The site on this mitochondrial Rho GTPase from Smittium poses a mixed chemical problem: its nonpolar side chains lie among amides and many acidic groups. A binder has to cover the greasy surface without leaving the polar groups stripped of water and short of partners.

The target sequence is: MPPSDPPKIEPSSPIPEITDSIDELDITGYATLVTDDFDITEALEAALNEIFSRYDKDNDGFLNDSELDNFATFTNGQPFTPEEKADISENLDCSETTGHLSLSGFIQMYALQTCAGDEQETWKDLLKHGYNSNLLLSQK

The starting design, a helical minibinder of 72 residues, is: MLRRLRRLPPGDEEYVLKLLMMARRQGRKNGMSNEEFADEAEREGRLSPRLRRYFEEAAERIDRLIEYFRRR

Predicted starting complex, target first:
Amino acid sequence: MPPSDPPKIEPSSPIPEITDSIDELDITGYATLVTDDFDITEALEAALNEIFSRYDKDNDGFLNDSELDNFATFTNGQPFTPEEKADISENLDCSETTGHLSLSGFIQMYALQTCAGDEQETWKDLLKHGYNSNLLLSQK
Amino acid sequence: MLRRLRRLPPGDEEYVLKLLMMARRQGRKNGMSNEEFADEAEREGRLSPRLRRYFEEAAERIDRLIEYFRRR
């Protein structure tokens, strides 16, 4: 019945997809992510909470395997391996019954990365999720 | 917000994790290893032998976790 033509391509990457320039990201002047006490700022915590909620579709406060895969694929291009998921479950705050990553564990991982001096990696993820350099959603 | 790793009392874990964050930042800045930082911290009385073992275990675990979230 219908011959399917391939869709004519107008390859416009969606907004957060300027990936190659992000790998060389200079975050000078960007909002502060770390306090003087080596904690994350309240603004970063709020942003992480909001991002988590995008993936937590059943609103149970945890990312099941599919939801975590969606997050990892969006930020890293591929899901976590079973071995990586097991290590996450053993070390970060996760459900004792399912092993699924909690909101607290999600924030903890970014807190560790950011406080350890890898702010550039955290900013890459924030920008990819639509946050601007002032840590506000810049929808336009 | 730093959260407890299991198997440490809460007060000790927070202190050890802050020292580890300082150590990792020093290493990014000037190449100082976690071992060199811990030697200095122990010499200065900021890290007991017991807490030093926790510091070393936490460092290994955190290094793995950070690699999982880092883009490749």

All structures and outcomes here come from computation, with none measured by experiment. Each trial alters the best design so far, called the reference, and its replacements are carried forward only if they improve on it.

Trial 1 makes the replacement K18V in helix 2, and the predicted verdict is neutral for binding. The lysine only grazes target D37, and the valine only grazes target F38, so one marginal contact gives way to another.

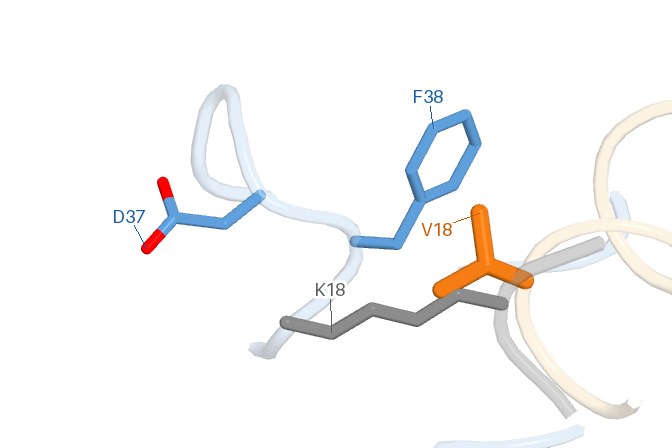
K18V is shown beside target D37 and F38, with the old side chain gray, the new one orange and target residues blue. The close-ups each come from a single predicted structure, whose polar contacts are dashed; a bond that most other predictions lack is treated as absent in the text.

If the binder takes on Y68K, as in trial 2, its engagement is predicted to be impaired. The helix 4 tyrosine lies against target E84 and D87, hydrogen bonds to D87 and reaches target N76 through its backbone. The lysine variant cannot be placed reliably, so its contacts are unknown.

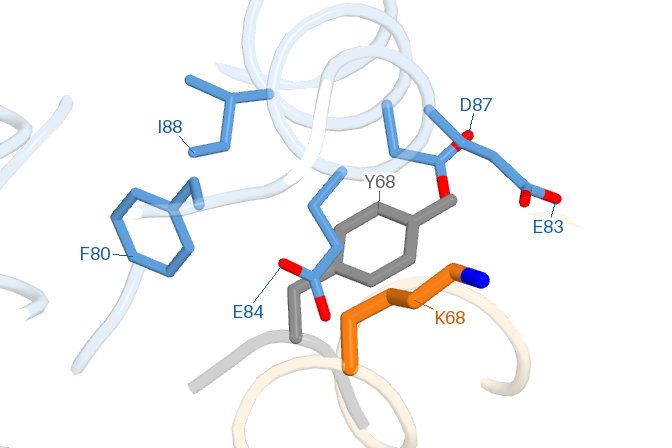
Y68K is shown with target F80, E83, E84, D87 and I88.

Trial 3 introduces V16L, and predicted affinity is maintained. Neither side chain at this helix 2 position keeps in touch with the target. Elsewhere, binder R6 gains a salt bridge to target D93 while binder R3 leaves target Q108.

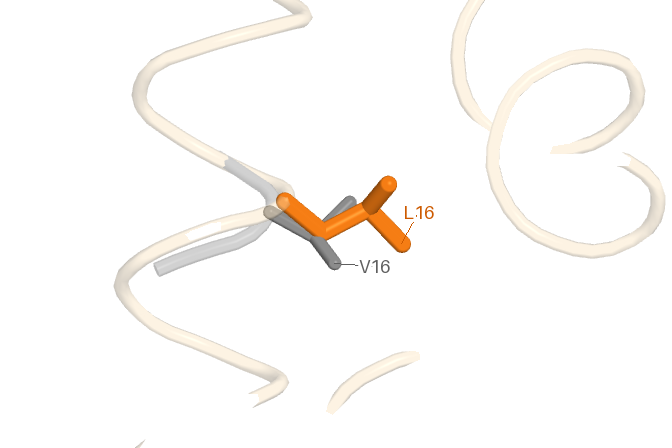
V16L is shown with no target residue near enough to draw.

Predicted affinity after I62N, in trial 4, stands far below that of the reference. The helix 4 isoleucine rests against target L112, and the variant yields no trustworthy bound arrangement. A polar amide is probably a poor substitute in this hydrocarbon contact.

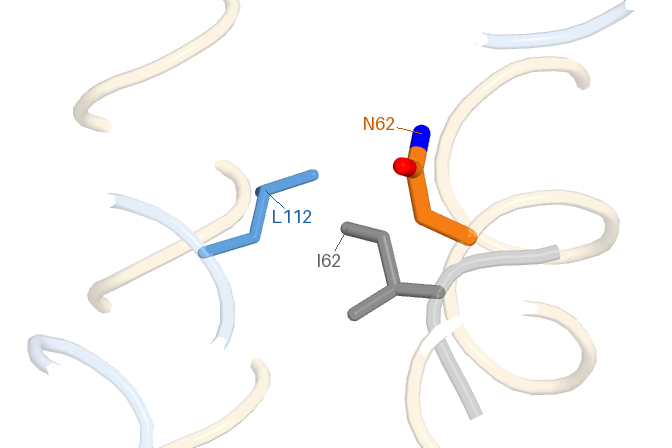
I62N is shown with target L112.

Trial 5 sets M21Y against the reference, and the prediction is better. Both side chains reach from helix 2 to target F38, L112, C115 and A116, but a broad, rigid ring plausibly covers that nonpolar patch more fully. Binder R3 also trades its backbone hydrogen bond with target Q108 for one with the backbone of target N91. M21Y joins the reference.

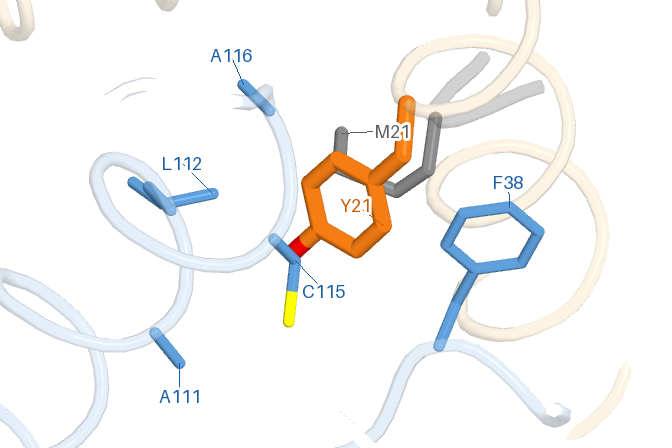
M21Y is shown with target F38, A111, L112, C115 and A116.

Trial 6 combines R61F, R64H and R72F, with a computed verdict of neutral for binding. Binder F61 gives up a hydrogen bond to target N91 but spreads over target D87, N91, L92 and L112. Binder H64 holds D87 by a hydrogen bond in place of a salt bridge, and binder F72 finds no lasting partner. Gains and losses may cancel.

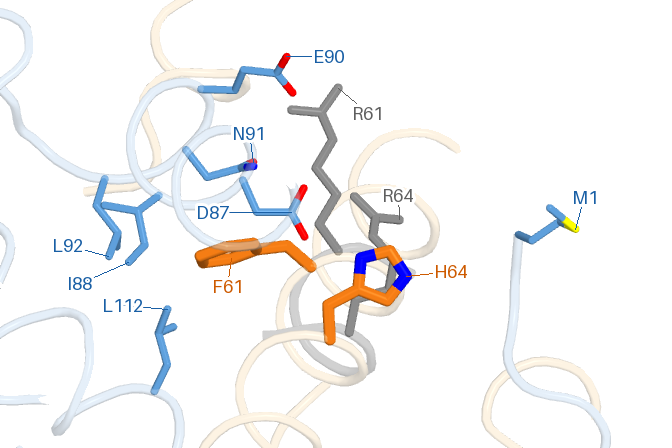
R61F and R64H are shown with target residues including D87, E90, N91, L92 and L112.

With R4L, in trial 7, engagement with the target is expected to be enhanced. The helix 1 arginine only brushes target E90, and the leucine has no regular contact, so local contacts do not explain the gain. It may be indirect, since salt bridges appear from binder R61 to target E90 and from binder R70 to target D118. R4L is kept.

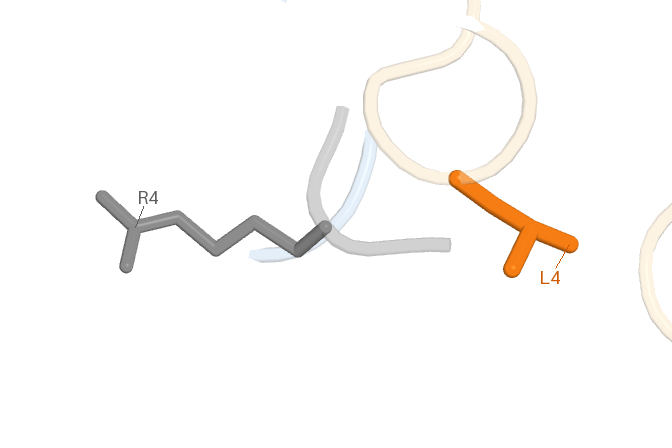
R4L is shown with the old binder overlaid on the new pose and no target residue within drawing range.

Trial 8 brings in V16L, L17Q and F69R, and predicted affinity is improved. Binder L16 and Q17 stay clear of the target. Binder F69 sits against target F80, I88 and M109, whereas the arginine runs along target F71, M109 and Q113, hydrogen bonds to target N76, Y110 and Q113, and pairs with target D125. This network could explain the gain, though the trial does not separate the replacements. All three enter the reference.

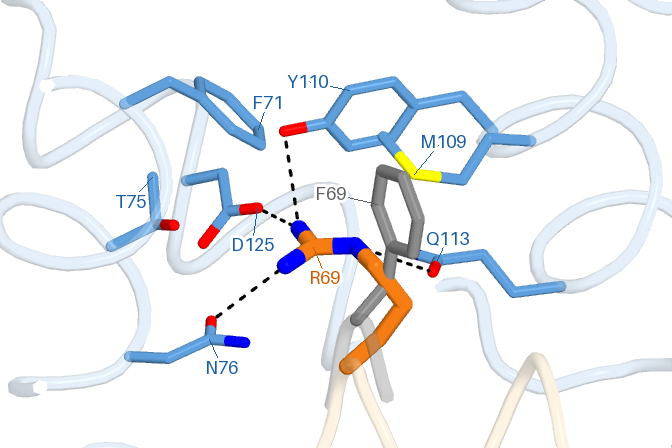
F69R is shown with target F71, T75, N76, M109, Y110, Q113 and D125.

After G27A, E35Q and Y68R, in trial 9, modelled affinity falls far below that of the reference. Binder positions 27 and 35 lie off the interface. Binder R68 forms a salt bridge to target D87 but lacks the tyrosine's contact with target F80 and its backbone bond to target N76. Next door, binder R69 loses target F71 and Y110. Removal of the ring is a plausible cause, but it is not isolated here.

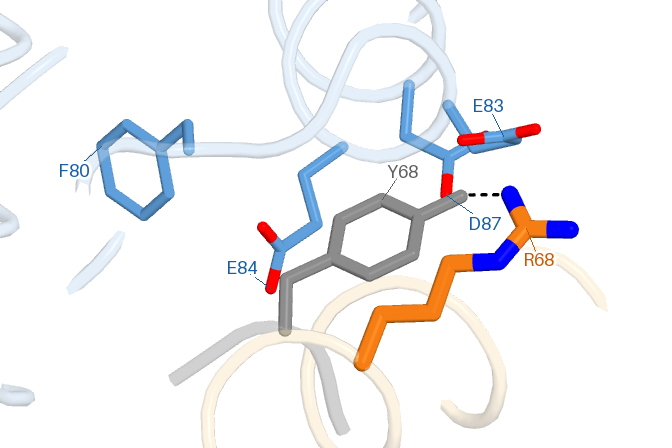
Y68R is shown with target F80, E83, E84 and D87.

Trial 10 compares Y68K alone with the present reference, and predicted binding is far worse. The lysine pairs with target E83 and abandons the tyrosine's contacts with target N76, F80, E84 and D87. Even among acids, a complementary charge apparently cannot replace a ring that offers both a flat surface and a hydroxyl.

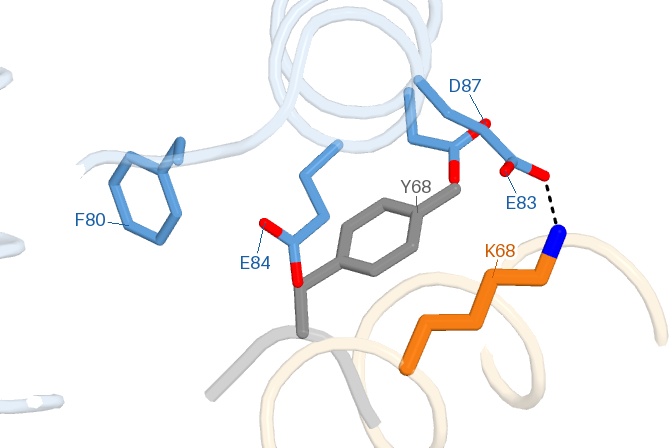
Y68K is shown with target F80, E83, E84 and D87.

Trial 11 makes the reversal R69F, and the predicted verdict is destabilizing for binding. Phenylalanine touches target M109, Y110 and Q113, but cannot supply the arginine's hydrogen bonds or salt bridge. This isolates a contribution from binder R69 and suggests that the pocket prefers a partner for its polar groups.

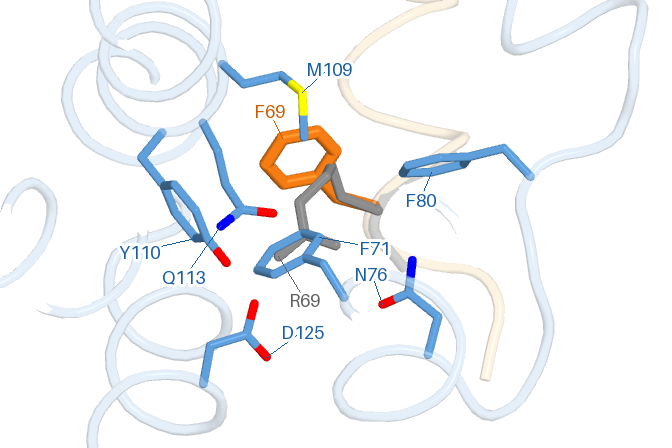
R69F is shown with target F71, N76, F80, M109, Y110, Q113 and D125.

If the binder takes on L2Q, as in trial 12, its engagement is expected to be greatly impaired. The leucine, in the N-terminal loop, only skims target N91 and L112, while the glutamine settles against target Q108. Binder R3 loses its backbone bond to N91 and its contact with target L92, and binder R6 loses target D93. The cost may come from disturbing this whole segment.

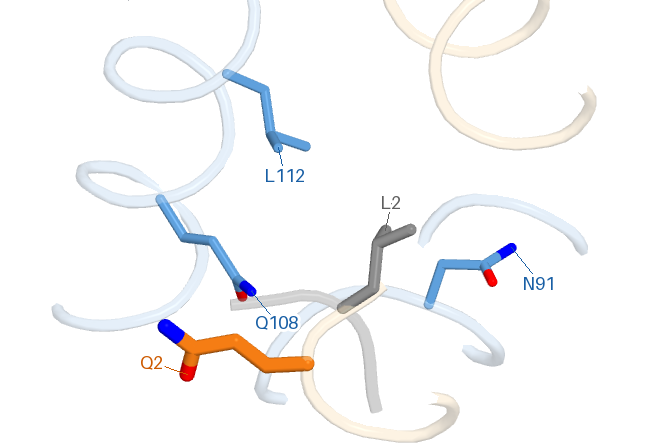
L2Q is shown with target N91, Q108 and L112.

Trial 13 introduces K18L, R28S and R61Y, and predicted affinity is sharply worsened. Binder position 18 lets go of target D37 and F38, and position 28 loses its hydrogen bond to the backbone of target G117 and its salt bridge to target D118. Binder Y61 lies against target D87 and N91 without the arginine's polar links to target E90 and N91. The binder also shifts on the target, and no single replacement can be blamed.

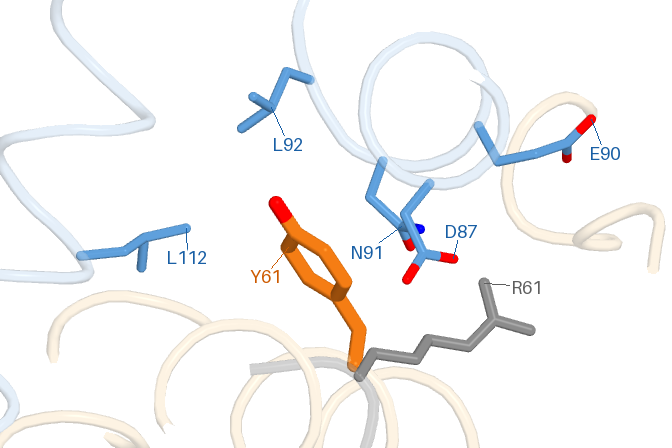
R61Y is shown with target D87, E90, N91, L92 and L112.

Computed affinity after R69N, in trial 14, stands about level with that of the reference. Asparagine keeps the hydrogen bonds to target N76, Y110 and Q113 and still touches target M109, but has no salt bridge to target D125. Hydrogen bonding therefore seems to matter more here than charge. The reference retains R69.

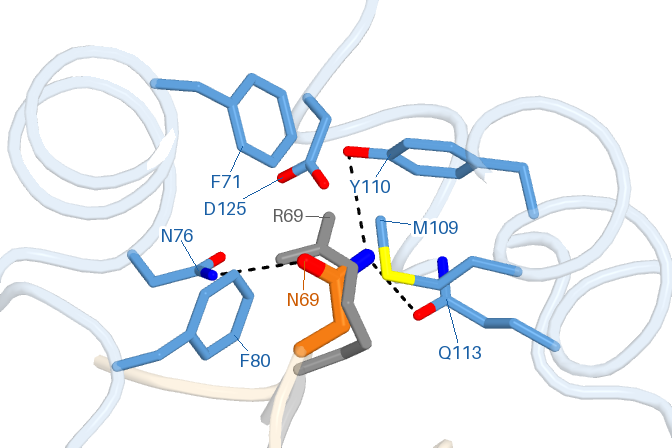
R69N is shown with target F71, N76, F80, M109, Y110, Q113 and D125.

Trial 15 sets Y21F against the reference, and the predictions are roughly equivalent. Both rings cover target F38, L112, C115 and A116. The hydroxyl appears dispensable, which supports the ring as the source of the earlier gain over methionine.

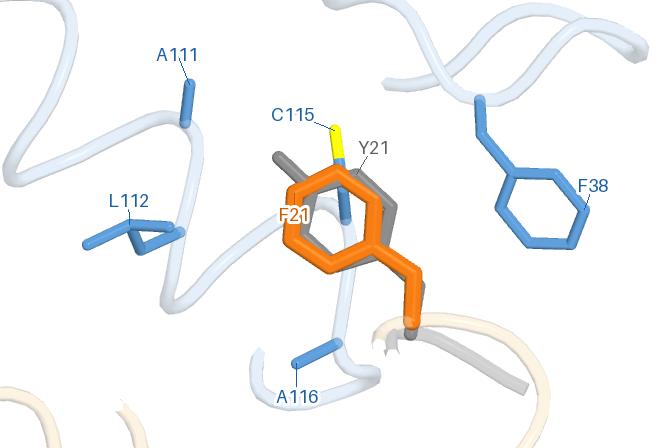
Y21F is shown with target F38, A111, L112, C115 and A116.

Trial 16 makes the replacement M22S, and the modelled verdict is neutral for binding. The helix 2 methionine leans on target F38, which serine scarcely reaches. That contact seems to add little, perhaps because neighboring binder residues also cover F38.

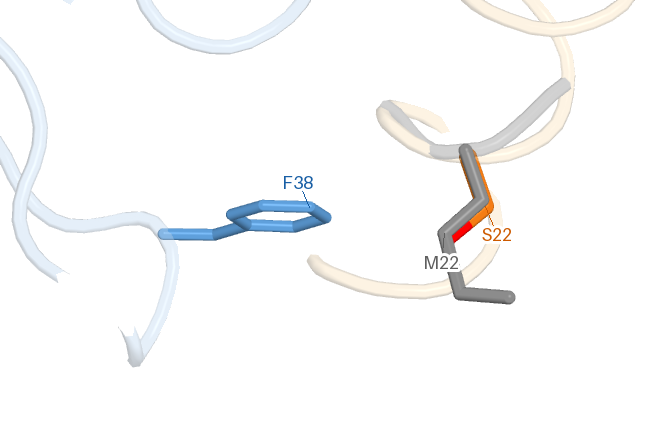
M22S is shown with target F38.

With Y21E, in trial 17, engagement is predicted to be severely impaired. Glutamate still meets target F38 and C115 but loses target L112 and A116, and binder R24 parts from target D118. A carboxylate is probably costly to bury on this nonpolar patch, especially with target acids nearby.

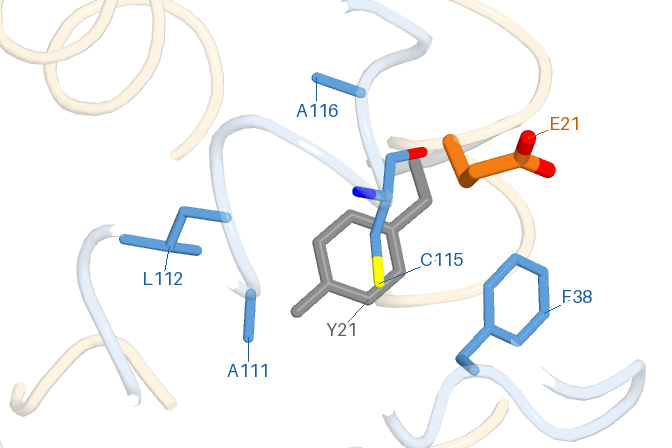
Y21E is shown with target F38, A111, L112, C115 and A116.

Trial 18 introduces R6H, and predicted affinity is maintained. The helix 1 arginine forms a salt bridge to target D93, whereas histidine has no persistent partner. The bridge appears expendable, as is common for ion pairs exposed to water.

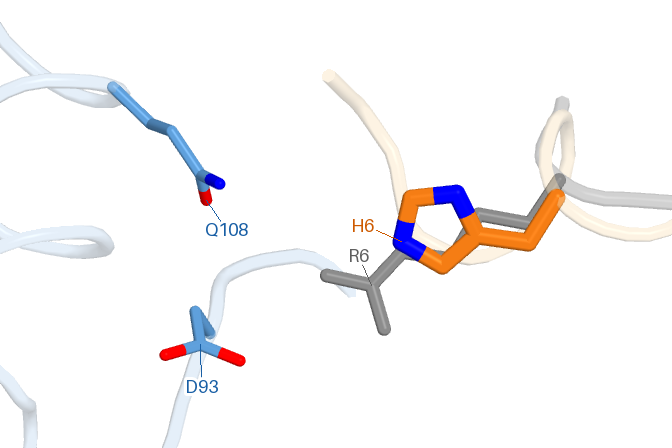
R6H is shown with target D93 and Q108.

The best design overall is the one from trial 8, carrying R4L, V16L, L17Q, M21Y and F69R. It is predicted to bind far better than the start, and its interface is modelled with confidence.

Its sequence is: MLRLLRRLPPGDEEYLQKLLYMARRQGRKNGMSNEEFADEAEREGRLSPRLRRYFEEAAERIDRLIEYRRRR

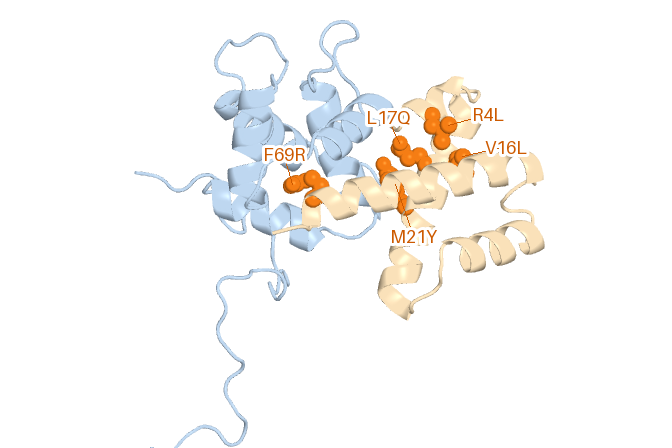
The final complex is shown with the target pale blue, the binder pale orange and the side chains that differ from the start as orange spheres.

The predictions favor an interface carried by binder helices 2 and 4. Position 21 does best with an aromatic ring, tyrosine or phenylalanine, over target F38, L112, C115 and A116. Position 62 favors nonpolar isoleucine against target L112, and position 68 favors tyrosine beside target F80, E84 and D87. Position 69 favors arginine or asparagine, which can hydrogen bond to target N76, Y110 and Q113. Near the binder's N terminus, leucine is preferred at positions 2 and 4 despite little direct contact.

Binder positions 6, 16, 18 and 22 tolerate the single replacements tried. The predictions argue against an acid at 21, an amide at 2 or 62, lysine at 68 and a return to phenylalanine at 69. They also disfavor removing the basic side chains at 18, 28 and 61 together. Positive charge seems to suit the acidic rim of this site, provided it does not displace the rings and hydrocarbon side chains that fit the target's surface.